The target is an HPr domain-containing protein from Oceanobacillus, possibly a single domain of it: MVERYVSLEKINDVKDFVEIVSRYDYKVDIISDTYVLSAKSIMGIFSLDLTKPLKLRIHADSCDDLLADIAPYLSE

The starting binder was an antibody Fv: VH: DVQLKQSGPGLVQPSQSLSITCTVSGFSVSDYMVHWVRQSPGKGLEWLGVIVLEDYTFYNAAFISRLTISKDNSKSQVFFKMNSLQANDTGIYYCGRDNIPAQMDYWGQGTSVTVSS VL: DIQMTQTTSSLSASLGDRVTISCRASQDISGDLNWYQQKPDGTVKLLIYYANSLYSGVPSRFSGSGSGTDYSLTISNLEQEDIATYFCQQAYGDLVTFGGGTKLEIK

Co-folded model of the target and the binder:
């Protein structure tokens, strides 16, 4: 289980992020408050408060390939 | 008070287009996403698509070639247009307001559509 | 596509009964499941969102439960106004999908 935070402030950031994550077979969730949504669901992500970082949960022991591809969206 | 009121024709001939207007009150279409769903005897409830903020749309792939959803914020209206209707498109068509998280909390009254054979 | 299955298409119960309506997803949807009530006149209302959260104004005799692929709606102390068809719906996947519905009748 790997957890990171992402910032998706613009509509195009959401579109590009979902496209990248959807290339992988990992189960990837976004956690916002009490909600757990698929990171592959563009409609679900648009329903969230995008002004704040979103917690990403990747169901894998390691996912260096995915992390490299989404690096532009990772926040600290 | 949140309301979604639907208008449009109930009887459509094959190969014609269906147009439904969803007029909303009690909220702004610039602040909420609006979904379209239909209900038919053969397929039950089917999600057709959604218009999100800034007028982007996402469609069910089965309908994307013949479906257009749009809106006019100043008129508080969301428009649904589906082309090339056939008999199996007969059903009740609903608009609905999206609430967080991704749910339809208020539905229109439904538009009964019959495609004559 | 995530398929939602409500294996019971109709059921009958008596006033005051407790009824449970089941919904199964073809894959893990992480609790992203809503329940709707459709009255005989076609009026649709949201009852439960995110598996177990009661929507504002919905009577507390309605409750939701479940996780993973298996979810249920429970109606306790059944009332005449509960005559309706109940649908589950997921929004976890790319495509929103609904169960086939369970029609509840009072005998």
């Amino acid at each position: 289980m790997v957890e990171r935070y992402v910032s998706l402030e613009k509509i195009n950031d959401v579109k590009d992020f979902v496209e990248i994550v959807s290339r992988y077979d990992y189960k990837v969730d976004i956690i916002s408050d009490t909600y757990v949504l698929s990171a592959k669901s563009i409609m679900g992500i648009f329903s969230l408060d995008l002004t704040k970082p979103l917690k990403l949960r990747i169901h894998a022991d390691s996912c260096d390939d995915l992390l490299a591809d989404i690096a532009p969206y990772l926040s600290e | 008070d949140v309301q979604l009121k639907q208008s449009g024709p109930g009887l459509v001939q094959p190969s014609q287009s269906l147009s439904i207007t969803c007029t909303v009150s009690g909220f702004s279409v610039s602040d909420y996403m609006v979904h379209w769903v239909r209900q038919s005897p053969g397929k039950g409830l089917e999600w057709l698509g959604v218009i999100v903020l800034e007028d982007y749309t996402f469609y069910n792939a089965a309908f994307i070639s013949r479906l257009t959803i749009s809106k006019d914020n100043s008129k508080s209206q969301v428009f649904f247009k589906m082309n090339s209707l056939q008999a199996n498109d007969t059903g009740i068509y609903y608009c609905g307001r999206d609430n967080i998280p991704a749910q339809m909390d208020y539905w229109g009254q439904g538009t009964s559509v019959t495609v004559s054979s | 596509d995530i398929q939602m299955t409500q294996t019971t298409s109709s059921l009958s119960a008596s006033l005051g009964d407790r009824v449970t309506i089941s919904c199964r997803a073809s894959q893990d949807i992480s609790g992203d499941l809503n329940w709707y009530q459709q009255k005989p006149d076609g009026t649709v209302k949201l009852l439960i969102y995110y598996a177990n959260s009661l929507y504002s104004g919905v009577p507390s005799r309605f409750s939701g439960s479940g996780s993973g692929t298996d979810y249920s709606l429970t109606i306790s102390n059944l009332e005449q106004e509960d005559i309706a068809t109940y649908f589950c719906q997921q929004a976890y996947g790319d495509l929103v999908t609904f169960g086939g519905g369970t029609k509840l009748e009072i005998k």

The site spanned helical residues (Ile11, Lys15, Ile42, Met43, Phe46, Ser47), strand residues (Val28, Asp29, Tyr35 through Ser38) and loop residues (Lys27, Thr34, Lys40, Ser41). Antibody residues carry a VH or VL label and are numbered sequentially along each chain; unlabelled residues are the target's. All structures and binding changes here were computed, not observed in an experiment.

The starting Fv, which the model could not place reliably on the target, served as the first lead. For the design with VL aspartate 28 to tryptophan and VL tyrosine 92 to tryptophan, predicted binding weakened. These substitutions put bulky rings into CDR-L1 and CDR-L3, but neither version had a trustworthy pose, so contacts could not explain the drop.

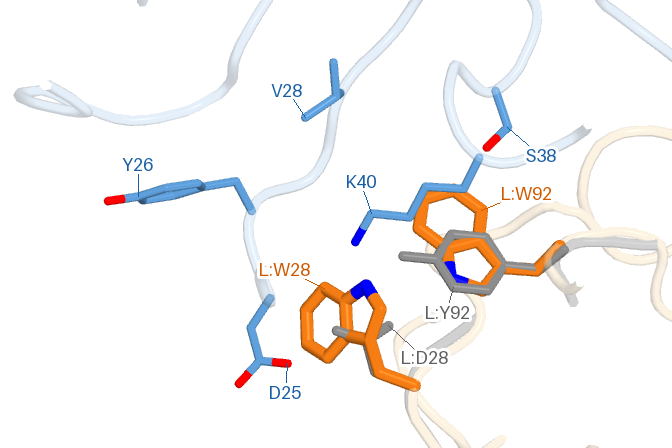
VL Tyr92 and Asp28 to tryptophan near Tyr26, Ser38 and Lys40, with the old binder laid onto the new pose (old side chains gray, new ones orange, target residues blue). In every panel, a dashed line is a polar contact in that particular model; the description keeps to bonds found in a majority of the models.

VH phenylalanine 58 to glycine with VL aspartate 32 to glutamate was predicted to make the Fv a weaker binder than the current lead. One removed a ring from CDR-H2 and the other lengthened an acid in CDR-L1. The pose stayed uncertain, leaving the cause open.

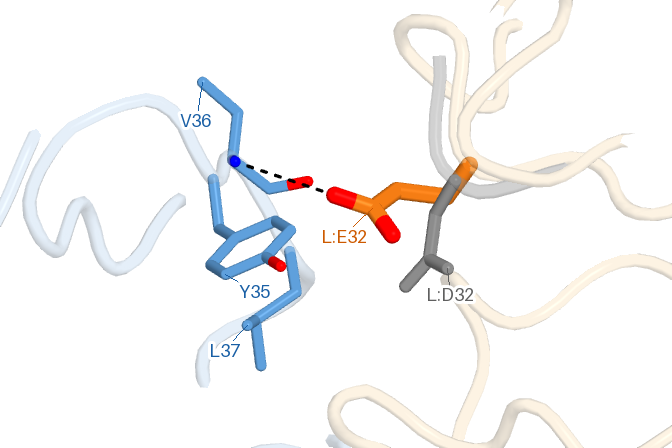
VL Asp32 to glutamate, with Tyr35, Val36 and Leu37.

My guess from the predictions is that VL tyrosine 92 to leucine with VL glycine 93 to aspartate left binding about the same. CDR-L3 lost a ring and gained a charge without giving the Fv a reliable position, so the current lead stayed.

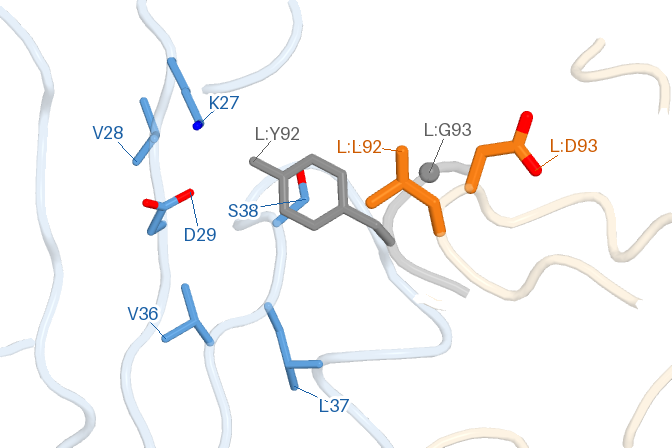
VL Tyr92 to leucine and Gly93 to aspartate, with Lys27, Asp29, Leu37 and Ser38.

With VH phenylalanine 58 to glutamine and VL aspartate 28 to glycine, computed binding strength fell. CDR-H2 became more polar and CDR-L1 lost an acid, but again there were no dependable contacts to interpret.

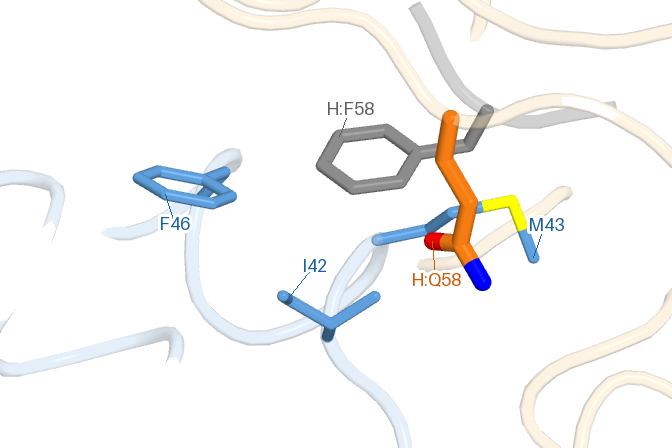
VH Phe58 to glutamine, with Ile42, Met43 and Phe46.

VH methionine 33 to glutamine with VH glutamate 54 to leucine made the Fv a stronger predicted binder, and this design became the current lead. A credible pose emerged, with VH Gln33 in CDR-H1 resting against Ser47 and VH Leu54 in CDR-H2 grazing Ile11. An amide suits a small polar neighbor, and leucine is a more natural partner for isoleucine than an acid is. Either substitution could have driven the gain.

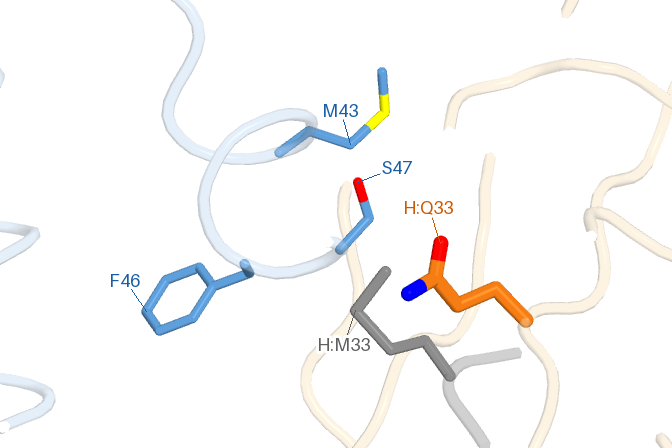
VH Met33 to glutamine, with Met43, Phe46 and Ser47.

Going by the model, VL aspartate 32 to asparagine with VL glycine 93 to leucine strengthened binding, and both were carried forward. VL Asp32 had only brushed Val36 and Leu37, whereas VL Asn32 hydrogen-bonded to the Val36 backbone. Asparagine can donate a hydrogen bond, which a charged aspartate cannot, and that plausibly suited this strand.

VL Leu93 gave up the glycine's backbone hydrogen bond to Ser41 and sat lightly against Ser38 and Ser41. Meanwhile, VL Ser30 gained packing on Val36, and VL Asp94 gained a hydrogen bond to the Met43 backbone. The credit belonged to the pair.

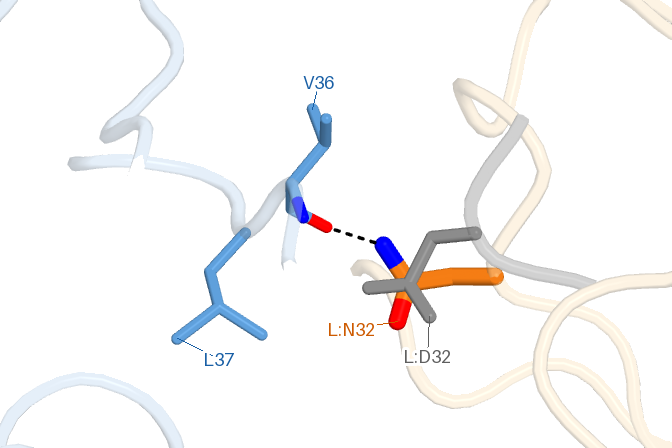
VL Asp32 to asparagine, with Val36 and Leu37.

For VH tyrosine 56 to glutamate with VL aspartate 28 to lysine, predicted affinity declined. VH Glu56 formed a salt bridge with Lys15 but lost the tyrosine's packing on Ile11. VL Asp28 had lain against Lys27, while VL Lys28 kept no lasting contact, perhaps because like charges repel. The hydrogen bonds from VL Tyr92 to Lys27 and VL Ser30 to Asp29 also went. Neither the salt bridge nor new packing of VL Asp94 on Ile42 appeared to cover the losses.

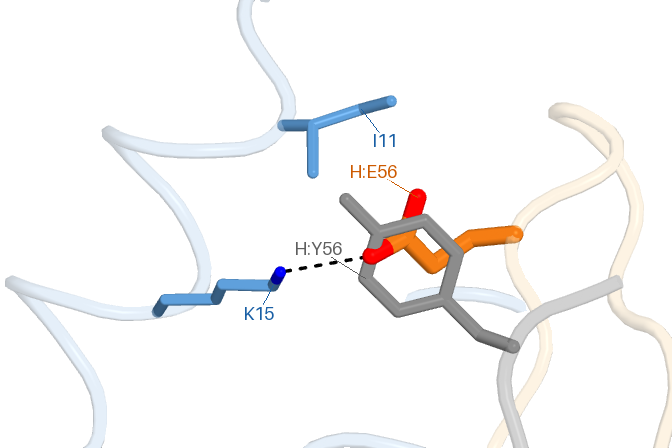
VH Tyr56 to glutamate, with Ile11 and Lys15.

VH isoleucine 100 to asparagine with VH alanine 102 to tyrosine, both in CDR-H3, left the Fv a weaker computed binder than the current lead. VH Ile100 had packed against Ser47, but VH Asn100 merely skimmed Ser47 and Tyr35. VH Tyr102 turned the alanine's faint contact with Met43 into packing and backbone hydrogen bonds with Met43 and Gly44. Those additions did not rescue the design, possibly because the nonpolar bulk at VH 100 mattered more.

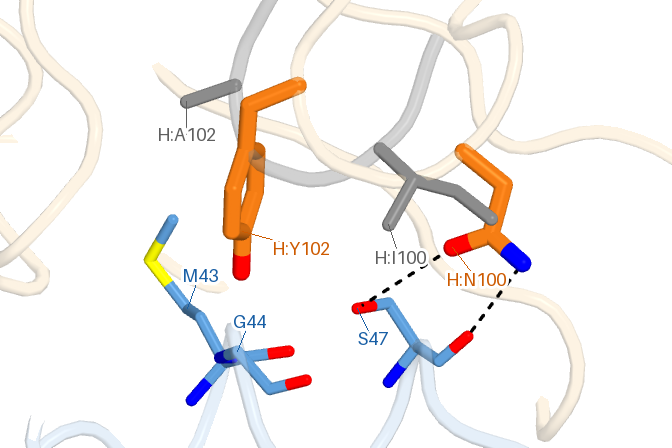
VH Ile100 to asparagine and Ala102 to tyrosine, with Met43, Gly44 and Ser47.

My reading of the model is that VH phenylalanine 58 to glutamine with VL aspartate 94 to tyrosine weakened binding. VH Gln58 kept the contact with Ile42 but lost Phe46, although VH Val52 picked up Phe46 and Met43.

The larger change was in CDR-L3. VL Asp94 had hydrogen-bonded to Ser41 and the backbone of Ile42 and Met43, whereas VL Tyr94 hardly reached Met43. Backbone NH groups at the start of a helix make a good seat for a small acid, and a tyrosine ring probably could not fill that role.

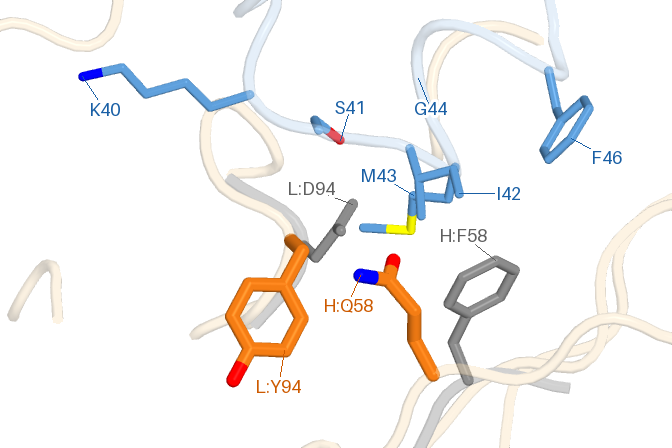
VL Asp94 to tyrosine and VH Phe58 to glutamine, with Ser41, Ile42, Met43 and Phe46.

In the design with VH alanine 102 to serine and VL tyrosine 92 to histidine, modelled binding strength dropped. VH Ser102 stayed as marginal to Met43 as the alanine had been. VL Tyr92 had hydrogen-bonded to Lys27 and Asp29 and packed against Asp29, Leu37 and Ser38, and the shorter histidine sustained none of this. VL Asp28 and VL Ser30 also let go of Lys27, and VL Ser30 of Asp29, suggesting that the tyrosine helped hold CDR-L1 against the target.

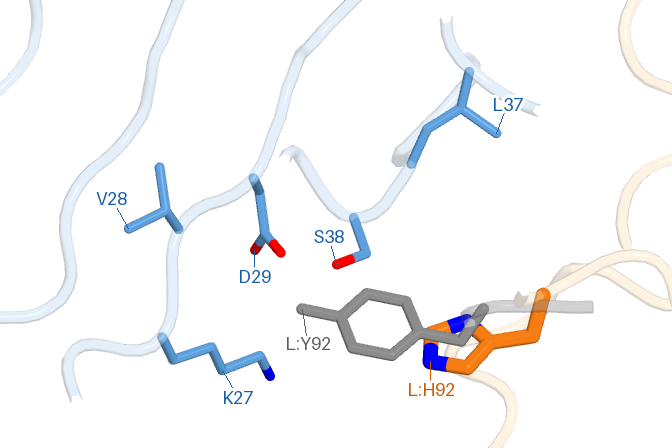
VL Tyr92 to histidine, with Lys27, Val28, Asp29, Leu37 and Ser38.

VH alanine 102 to valine with VL tyrosine 92 to histidine also gave a weaker predicted binder than the current lead. VH Val102 still only grazed Met43, and VL His92 again found no stable partner. VH Ile100 gained Tyr35, but CDR-L1 lost contacts with Lys27, Asp29 and Val36. Similar damage with different residues at VH 102 pointed toward the histidine.

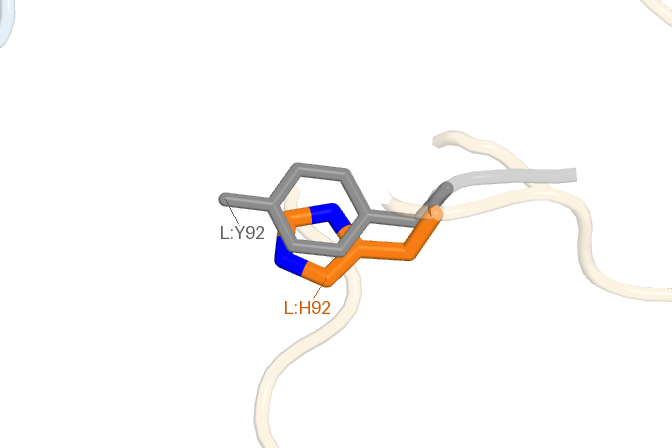
VL Tyr92 to histidine, with the old binder laid onto the new pose and no target residue near enough to draw.

From the computed result, I would guess that VL asparagine 32 to isoleucine with VL aspartate 94 to asparagine weakened binding. VL Ile32 packed against Val36 and Leu37, but its side chain could not replace the backbone hydrogen bond. VL Asn94 bonded to the backbone of Lys40 and Ile42, giving up the bonds to Ser41 and Met43.

Elsewhere, VL Asp28 gained a salt bridge to Lys27 and VH Gln33 a hydrogen bond to Ser47, while VL Tyr92 lost its bond to Lys27. The original polar arrangement seemed to fit better, though neither substitution was tested alone.

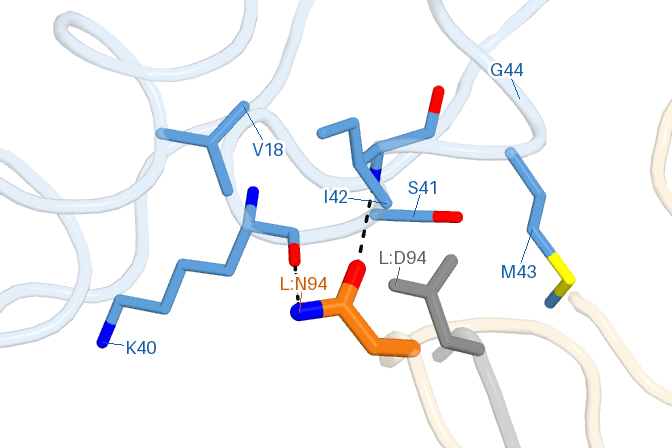
VL Asp94 to asparagine, with Lys40, Ser41, Ile42 and Met43.

For VH alanine 102 to serine with VL tyrosine 92 to aspartate, predicted binding diminished. VH Ser102 again changed little at Met43. VL Asp92 only brushed Ser38 and Ser41, abandoning the tyrosine's hold on Lys27, Asp29 and Leu37. An acid might have complemented Lys27, but this one was probably too short, and Asp29 would not have welcomed its charge.

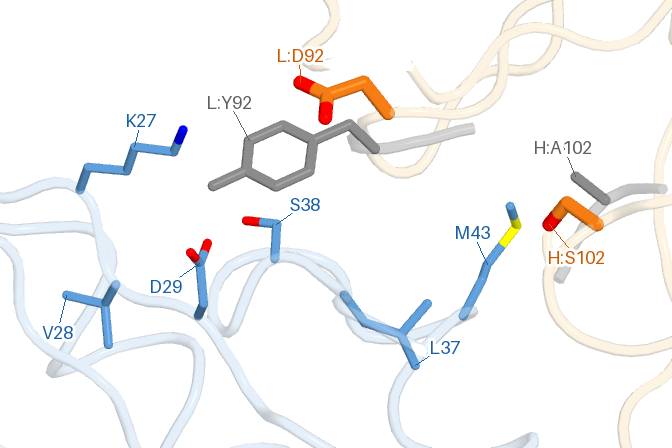
VL Tyr92 to aspartate and VH Ala102 to serine, with Lys27, Asp29, Ser38 and Met43.

VH histidine 35 to arginine with VL tyrosine 92 to histidine made the Fv a much weaker predicted binder, and the model could no longer place it reliably. VH His35 in CDR-H1 had been in light contact with Met43. Earlier designs carrying VL His92 had kept a pose, so the extra damage likely came from putting a long, charged arginine beside that nonpolar residue.

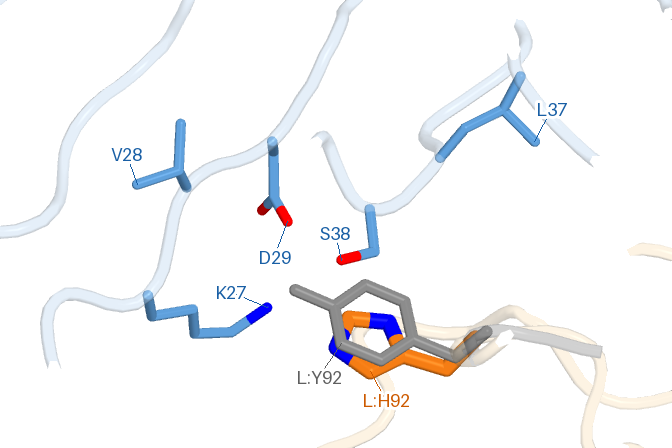
VL Tyr92 to histidine near Lys27, Asp29, Leu37 and Ser38, with the variant laid onto the earlier design's pose.

My guess from the model is that VH phenylalanine 58 to leucine with VH isoleucine 100 to phenylalanine strengthened binding greatly, and this design became the current lead. VH Leu58 kept Ile42 and released Phe46, which VH Val52 took up. VH Phe100 packed on Ser47, as the isoleucine had. VH His35 settled against Met43 and VL Asp94 against Ile42, while VL Ser30 lost its bond to Asp29 and VL Tyr92 its contact with Leu37.

The substituted residues gained no new partners, so their contacts did not explain so large a gain. The pair may have seated the Fv more snugly on the helix. Glutamine at VH 58 had made the same Phe46 trade in a weaker design, hinting that a nonpolar side chain suited this position.

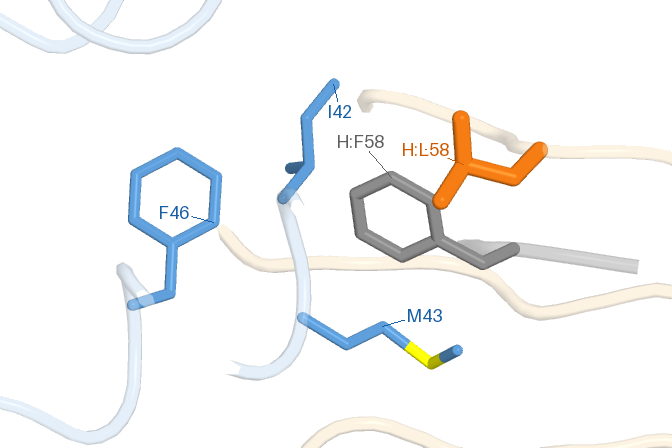
VH Phe58 to leucine, with Ile42, Met43 and Phe46.

With VL serine 30 to methionine and VL tyrosine 92 to serine, computed binding strength fell sharply. VL Met30 only packed on Lys27, losing the serine's hydrogen bond to it and the contact with Val36. VL Ser92 retained none of the tyrosine's contacts with Lys27, Asp29 and Ser38. VL Asn32 also lost its bond to Val36, and VH His35 its packing on Met43. Much of the polar network was gone, and new contacts from VH Leu58 to Met43 and VH Phe100 to Leu48 apparently did not make up for it.

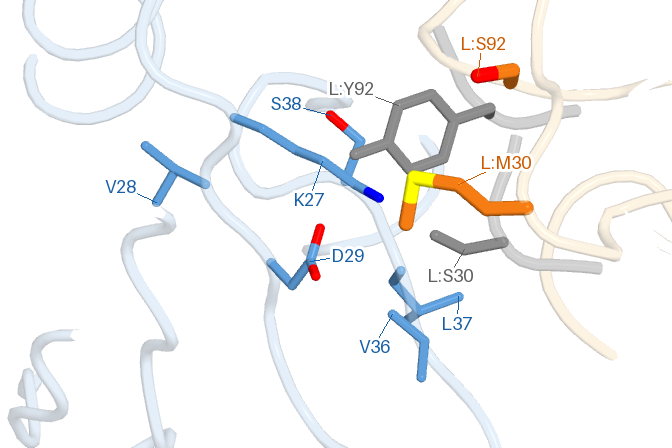
VL Tyr92 to serine and Ser30 to methionine, with Lys27, Asp29, Val36 and Ser38.

The best design overall carried VH Gln33, Leu54, Leu58 and Phe100 with VL Asn32 and Leu93. It was predicted to bind far better than the starting Fv, with moderate confidence in the modelled interface: VH: DVQLKQSGPGLVQPSQSLSITCTVSGFSVSDYQVHWVRQSPGKGLEWLGVIVLLDYTLYNAAFISRLTISKDNSKSQVFFKMNSLQANDTGIYYCGRDNFPAQMDYWGQGTSVTVSS VL: DIQMTQTTSSLSASLGDRVTISCRASQDISGNLNWYQQKPDGTVKLLIYYANSLYSGVPSRFSGSGSGTDYSLTISNLEQEDIATYFCQQAYLDLVTFGGGTKLEIK

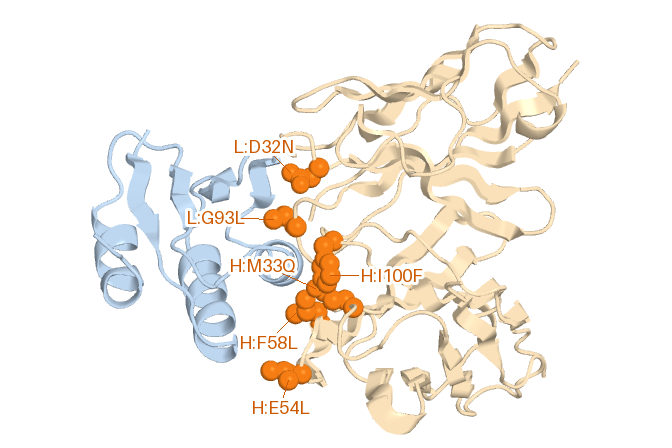
The whole final complex, with the target pale blue, the binder pale orange and side chains that differ from the start as orange spheres.

On this target's helices, the predictions favor nonpolar and aromatic packing from VH. That means leucine at VH 54 against Ile11, tyrosine at VH 56 against Lys15 and Ile42, leucine at VH 58 against Ile42, and phenylalanine at VH 100 beside VH Pro101 on Ser47. VH His35 and VH Val50 cover Met43, and VH Val52 covers Phe46.

From VL, they favor well-placed hydrogen bonds. VL 92 needs the reach of a tyrosine to meet Lys27 and Asp29, and VL 94 a small acid for Ser41 and the Ile42 and Met43 backbone. VL Asn32 and VL Tyr50 bond to the Val36 backbone, while VL Asp28 and VL Ser30 flank Lys27.

The predictions argue against shorter polar residues at VL 92, tyrosine or asparagine at VL 94, side chains that cannot hydrogen-bond well at VL 30 or 32, positive charge at VL 28 or VH 35, and small polar or charged replacements at VH 56, 58 or 100. Enlarging VH Ala102 brought no evident benefit. Every substitution came paired with another, so each of these preferences remains an inference.